# Fitting a minibinder to an ASCH domain

This site poses a mixed chemical problem. Aromatic and aliphatic side chains lie beside charged residues and exposed backbone, so a binder has to cover greasy surface while supplying partners for the polar groups it takes away from water. The target is an ASCH domain-containing protein from Bacillaceae, and the binder has 66 residues.

Target: MDFDKQQWPAKFDINKLVTIPEDIEKIIQGDKTAVRRNDRYADPGDKLELDGHTVIVENVYPQKLRDISDVDARQEGYNSLKEYKQGITSIHGEEVWDSDLIVWSHILHTVQKG

Starting binder: SEITEAEAKALVKAAVERRREEMGGKLFSKSKENVLWKLKFYRDANTKEQAIEALLKILAAFSIFQ

Every structure and effect described here comes from computer prediction, not measurement. Each trial modifies the best design so far and is compared with it, and only improvements carry forward.

## Trial 1: E33H

I'd call E33H a predicted loser for binding the target. The binder's Glu33, in helix 2, rests against target Pro9. With histidine the binder cannot be placed reliably, and that modest contact does not explain why.

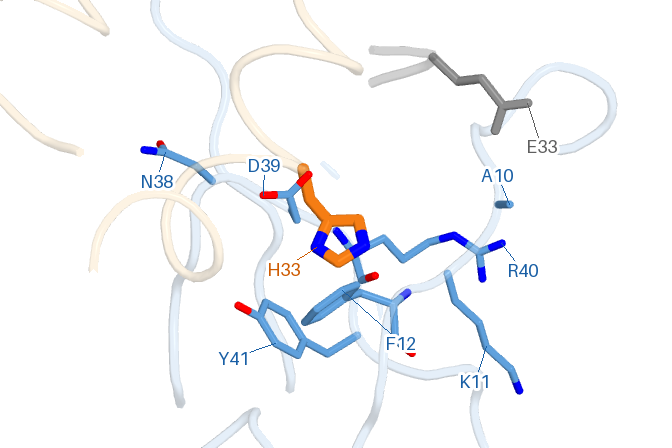
E33H overlaid on the earlier pose near target Ala10, Lys11 and Phe12, with the old side chain gray, the new one orange and target residues blue. Here and below, any dashes link polar atoms that lie close in one sampled model; only those that persist from model to model count as bonds in the text.

## Trial 2: W37M

The computed result for W37M is weaker binding. The binder's Trp37, in helix 2, lies among target Phe3, Trp8, Pro9, Pro62, Ile102 and Trp104. Methionine is hydrophobic but probably cannot match the broad ring's coverage, and no dependable pose emerges.

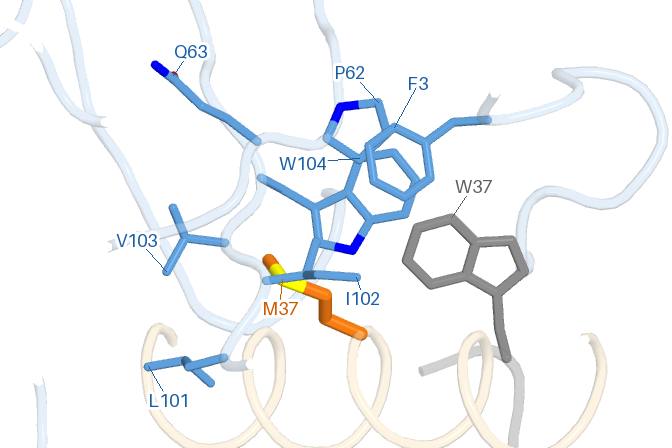
W37M overlaid on the earlier pose, with target Phe3, Pro62, Ile102 and Trp104.

## Trial 3: E33Q and W37F

If the binder acquires E33Q and W37F, the complex is expected to be less stable. Glutamine removes a charge beside target Pro9, while phenylalanine offers the hydrophobic patch a smaller ring. The binder's placement becomes uncertain, and either replacement could be responsible.

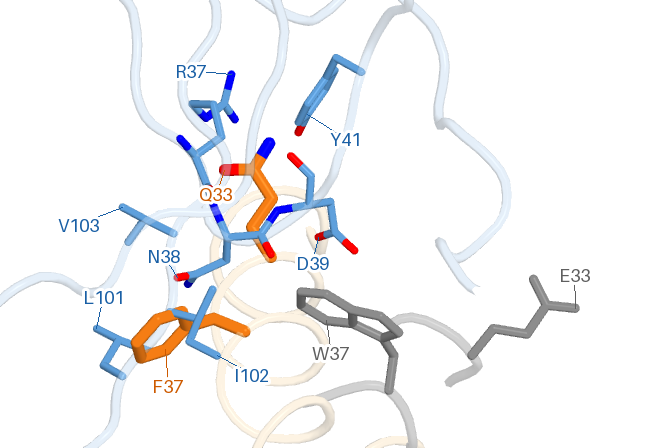
W37F and E33Q overlaid on the earlier pose, with target Asn38, Asp39 and Ile102.

## Trial 4: S29N and F65L

With S29N and F65L, predicted engagement of the target wanes. The binder's Ser29, in helix 2, hydrogen-bonds to target Asp39, and its Phe65, in the terminal loop, nestles among target residues including Arg36, Leu65, Ile88 and Val103. Asparagine may misalign the bond, or leucine may underfill the space, but there is no trustworthy pose to check.

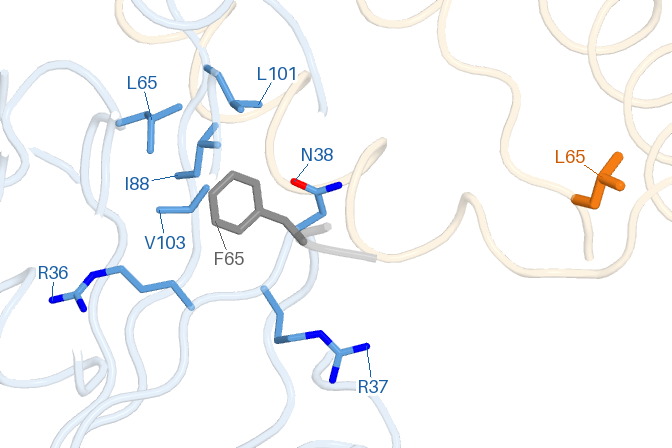
F65L overlaid on the earlier pose, with target Arg36, Leu65, Ile88 and Val103.

## Trial 5: F28E

The F28E variant is predicted to bind far more strongly than the best design so far. Phe28, in a binder loop, contributes only a backbone hydrogen bond to target Asn38. Glutamate instead lies against target Phe12 and forms a salt bridge with target Lys16, a charge pairing that plausibly drives the gain. Elsewhere, binder Ser31 gains a hydrogen bond to target Asp39, and binder Tyr42 meets target Leu101. F28E carries forward.

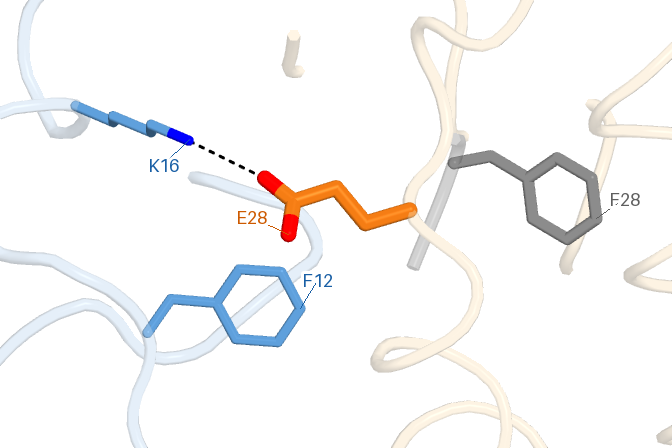
F28E with target Phe12 and Lys16, the old binder overlaid on the new pose.

## Trial 6: R43P and F62Y

I'd call R43P with F62Y a predicted winner. The binder's loop residue Arg43 forms a salt bridge with target Asp100 but sits near the like charge of target Arg66. Proline gives up both the attraction and the repulsion while still touching Asp100.

In helix 3, binder Phe62 now rests on target Asn38. Tyrosine keeps that contact and adds a hydrogen bond to target Asp39. Either replacement could supply the benefit, and both carry forward.

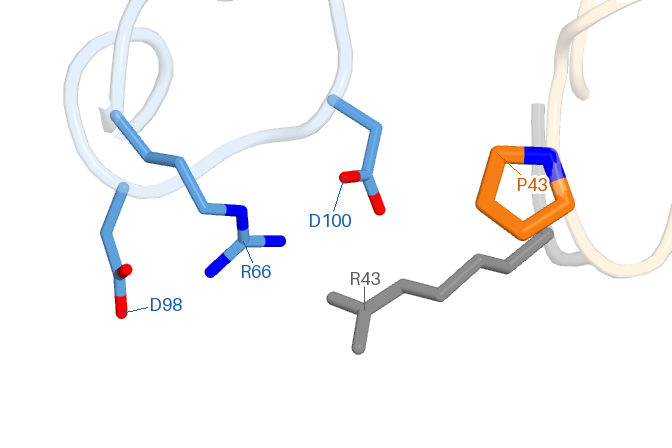
R43P with target Arg66, Asp98 and Asp100.

## Trial 7: E33N and K57Q

For E33N with K57Q, the computed result is tighter binding. Binder Glu33 touches target Pro9 and hydrogen-bonds to the backbone of target Ala10, whereas asparagine only grazes Pro9. Binder position 57, in helix 3, hardly reaches the target with either side chain.

These contacts do not explain the gain, which may be indirect: binder Lys38 adds a hydrogen bond to target Asn38, and binder Phe41 regains contact with target Ile102. Both replacements carry forward.

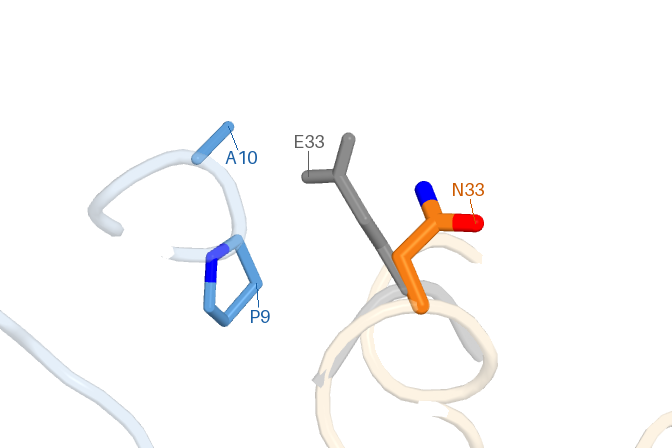
E33N with target Pro9 and Ala10.

## Trial 8: S31D and I58T

With S31D and I58T, the complex is expected to be far less stable. Binder Ser31 hydrogen-bonds to target Asp39, which an aspartate would probably repel. In helix 3, binder Ile58 covers target Leu101, and threonine offers less hydrophobic surface. No reliable arrangement emerges, and the two effects cannot be separated.

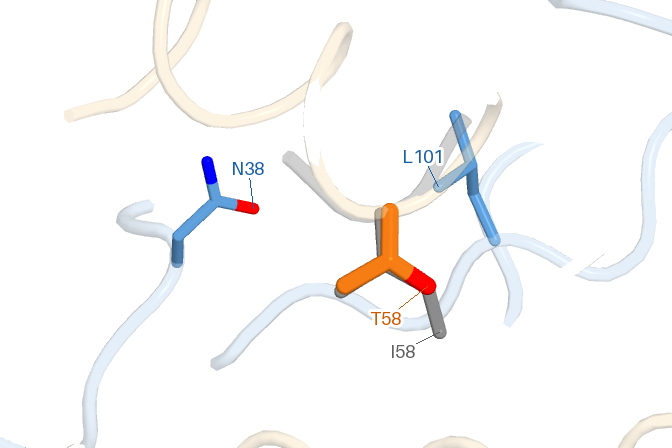
I58T with target Asn38 and Leu101.

## Trial 9: W37G

Modelled engagement by the W37G variant falls sharply. Glycine removes the binder ring that spans target Phe3, Pro9, Ile102 and Trp104, along with its hydrogen bond to the backbone of target Gln7. It may also loosen helix 2, and the binder finds no clear position.

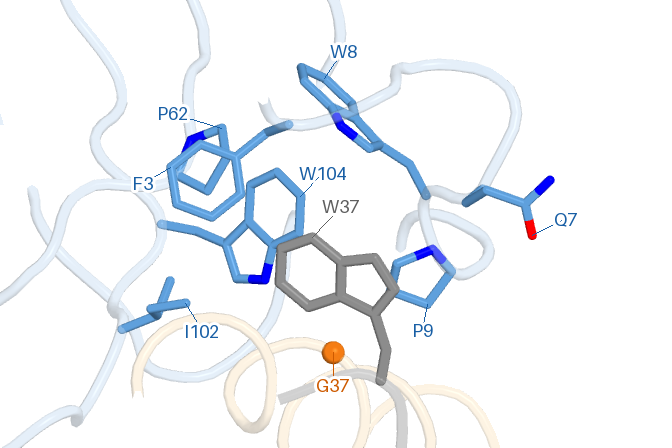
W37G overlaid on the earlier pose, with target Phe3, Gln7, Pro9 and Trp104.

## Trial 10: S31N and W37T

The variant with S31N and W37T is predicted to bind far less strongly than the best design so far. Asparagine may disturb the hydrogen bond to target Asp39, while threonine is much too small to cover the patch around target Trp104. The pose is unresolved, so both explanations are inferences.

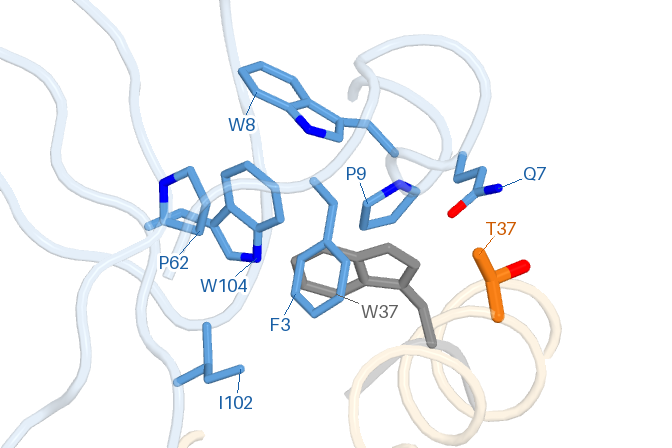
W37T with target Phe3, Pro9, Ile102 and Trp104.

## Trial 11: I58H

I'd call I58H a predicted loser by a wide margin. Binder Ile58 leans on target Leu101 while its backbone hydrogen-bonds to target Asn38. A flat, polar ring probably fits poorly where a branched hydrocarbon sits, and the variant has no convincing placement.

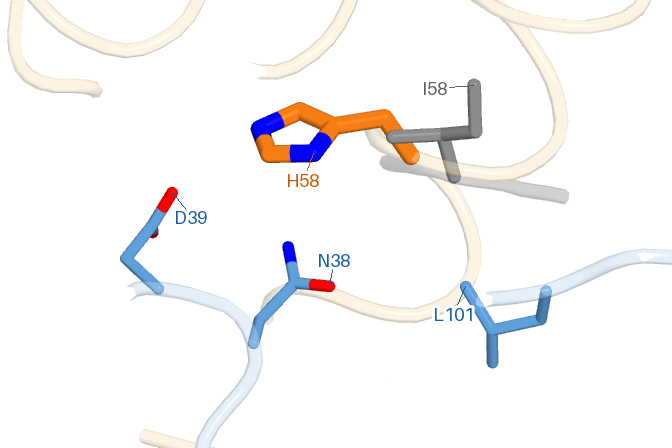
I58H with target Asn38, Asp39 and Leu101.

## Trial 12: F41Y

Computed binding is weaker for F41Y. At this position in the binder's helix 2, either ring contacts target Met1, Phe3 and Ile102, so the added hydroxyl may be unwelcome in greasy surroundings. Hydrogen bonds to target Asn38 also shift, with losses at binder Lys38 and Ile58 and gains at binder Ala61 and Phe65.

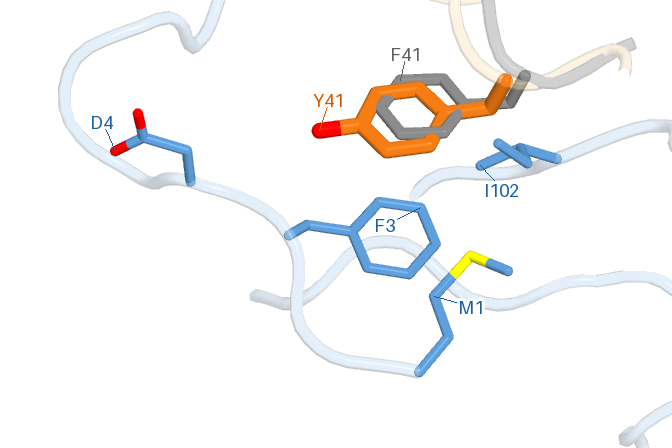
F41Y with target Met1, Phe3 and Ile102.

## Trial 13: A61L and F65W

If the binder acquires A61L and F65W, the modelled complex is far less stable. In helix 3, binder Leu61 still touches target Leu101 but trades alanine's packing against target Asn38 for a backbone hydrogen bond. Binder Trp65 keeps phenylalanine's hydrophobic partners yet loses target Arg36 and Arg37. Extra bulk at either position may displace this end of the binder.

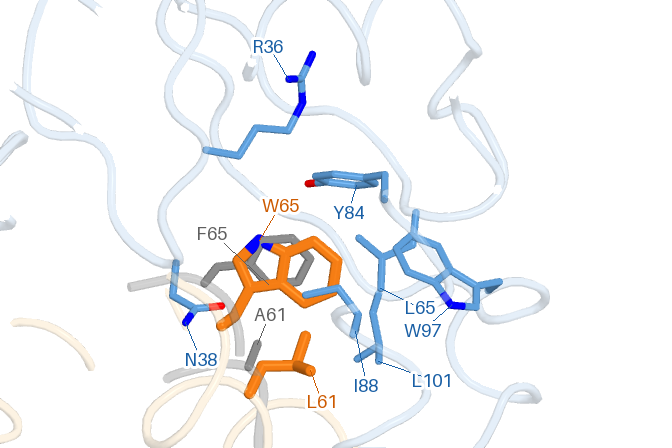
F65W and A61L with target Arg36, Asn38, Ile88, Trp97 and Leu101.

## Trial 14: Q66E

Predicted engagement by the Q66E variant stays about the same. The binder's last residue, Gln66, only brushes the target, whereas glutamate forms a salt bridge with target Arg37 and a backbone hydrogen bond to target Thr19. Losses elsewhere, including binder Ile64's contact with target Val96, may offset these gains. Gln66 stays.

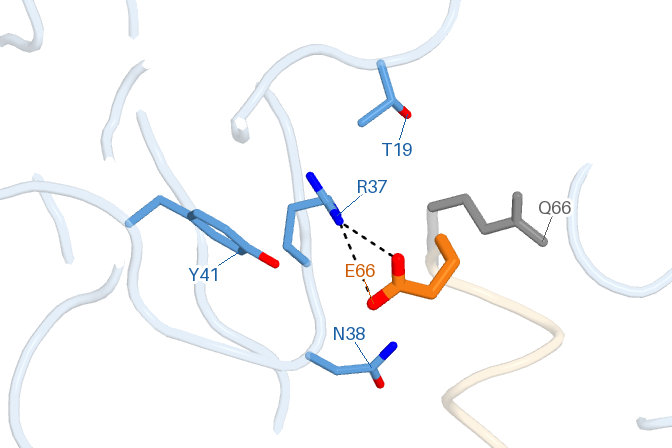
Q66E with target Thr19 and Arg37.

## Trial 15: L27K and Q57M

The variant with L27K and Q57M is expected to bind far less strongly than the best design so far. The binder's loop residue Leu27 has no lasting target contact, and its Gln57 merely skims target Ser99 and Leu101. The pose becomes uncertain for reasons these contacts do not reveal.

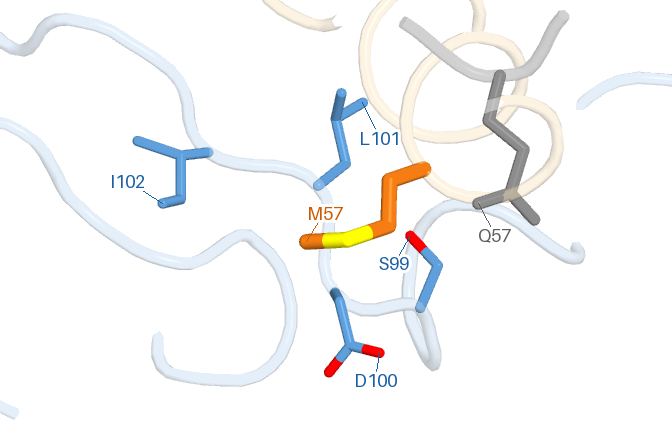
Q57M overlaid on the earlier pose, with target Ser99 and Leu101.

## Trial 16: F41L and Y42H

I'd call F41L with Y42H a loser for predicted binding. Binder Leu41 retains contact with target Met1, Phe3 and Ile102. In the following loop, binder Tyr42 lies against target Asp100 and Leu101 and hydrogen-bonds to the latter's backbone, all of which histidine loses. That loss is a plausible cause, though leucine may contribute.

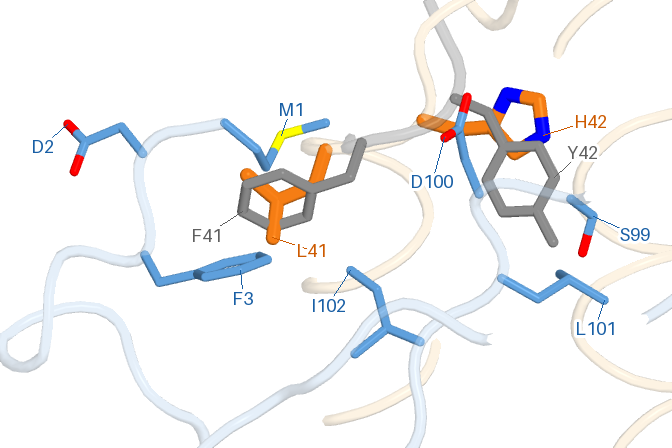
F41L and Y42H with target Met1, Phe3, Asp100 and Leu101.

## Trial 17: A61L and Q66I

With A61L and Q66I, the complex is expected to be less stable. Binder Leu61 again exchanges packing against target Asn38 for a backbone hydrogen bond, and binder Ile66 gains one to target Arg37. As in trial 13, binder Lys38 and Tyr42 lose hydrogen bonds, which suggests, without proving, that leucine disturbs the fit.

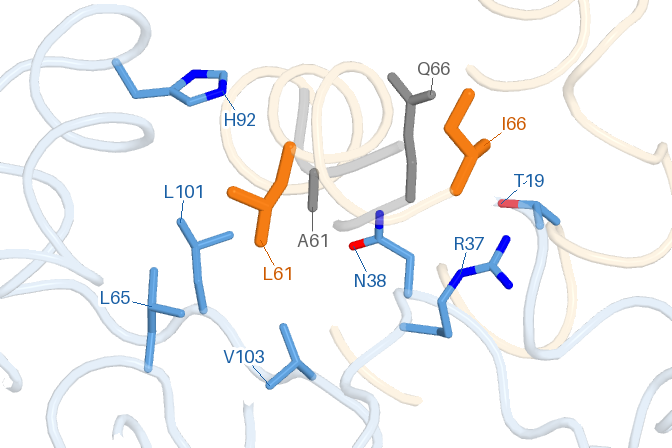
A61L and Q66I with target Thr19, Arg37, Asn38 and Leu101.

## Trial 18: Q57V and F65Y

With Q57V and F65Y, predicted engagement drops steeply. Valine, a poor helix former, replaces a binder glutamine at the interface's edge. Tyrosine brings a hydroxyl toward the hydrophobic target residues Leu65, Ile88, Trp97 and Val103. Either could be costly, and no credible pose distinguishes them.

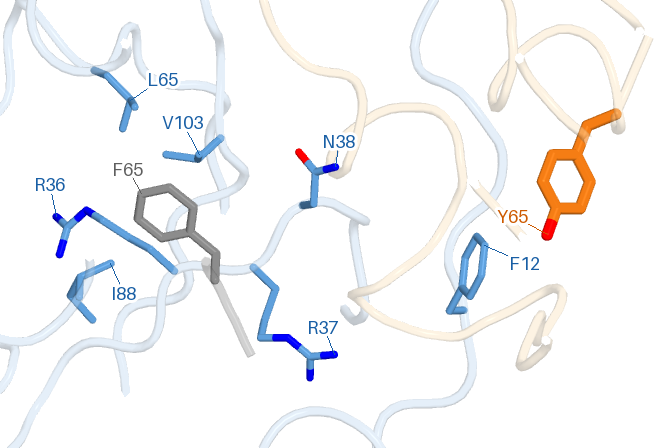
F65Y overlaid on the earlier pose, with target Arg36, Leu65, Ile88 and Val103.

## What the target wants

The best design overall comes from trial 7 and carries F28E, E33N, R43P, K57Q and F62Y. It is predicted to bind far better than the start.

Final binder: SEITEAEAKALVKAAVERRREEMGGKLESKSKNNVLWKLKFYPDANTKEQAIEALLQILAAYSIFQ

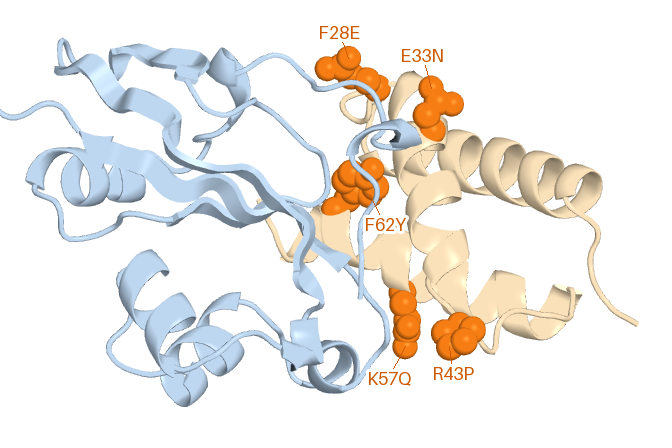
The final complex, with the target pale blue, the binder pale orange and side chains that differ from the start as orange spheres.

The predictions favor a binder that covers the hydrophobic patches with closely fitting side chains: its Trp37 and Phe41 over target Phe3 and Ile102, its Tyr42 and Ile58 on target Leu101, and its Ile64 and Phe65 around target Ile88. They also favor polar partners for target Asn38 and Asp39, supplied by binder Ser31, Asn34, Lys38 and Tyr62, although Asn34, Lys38 and Ile64 are never varied. The clearest single gain is glutamate at binder position 28, facing target Lys16.

On the binder, the predictions argue against shrinking Trp37 or adding polarity at positions 41 and 58. Less directly, because the evidence comes from paired replacements, they favor keeping Ser31, a small Ala61 and phenylalanine at 65. An added salt bridge at the binder's tail brings no clear predicted benefit.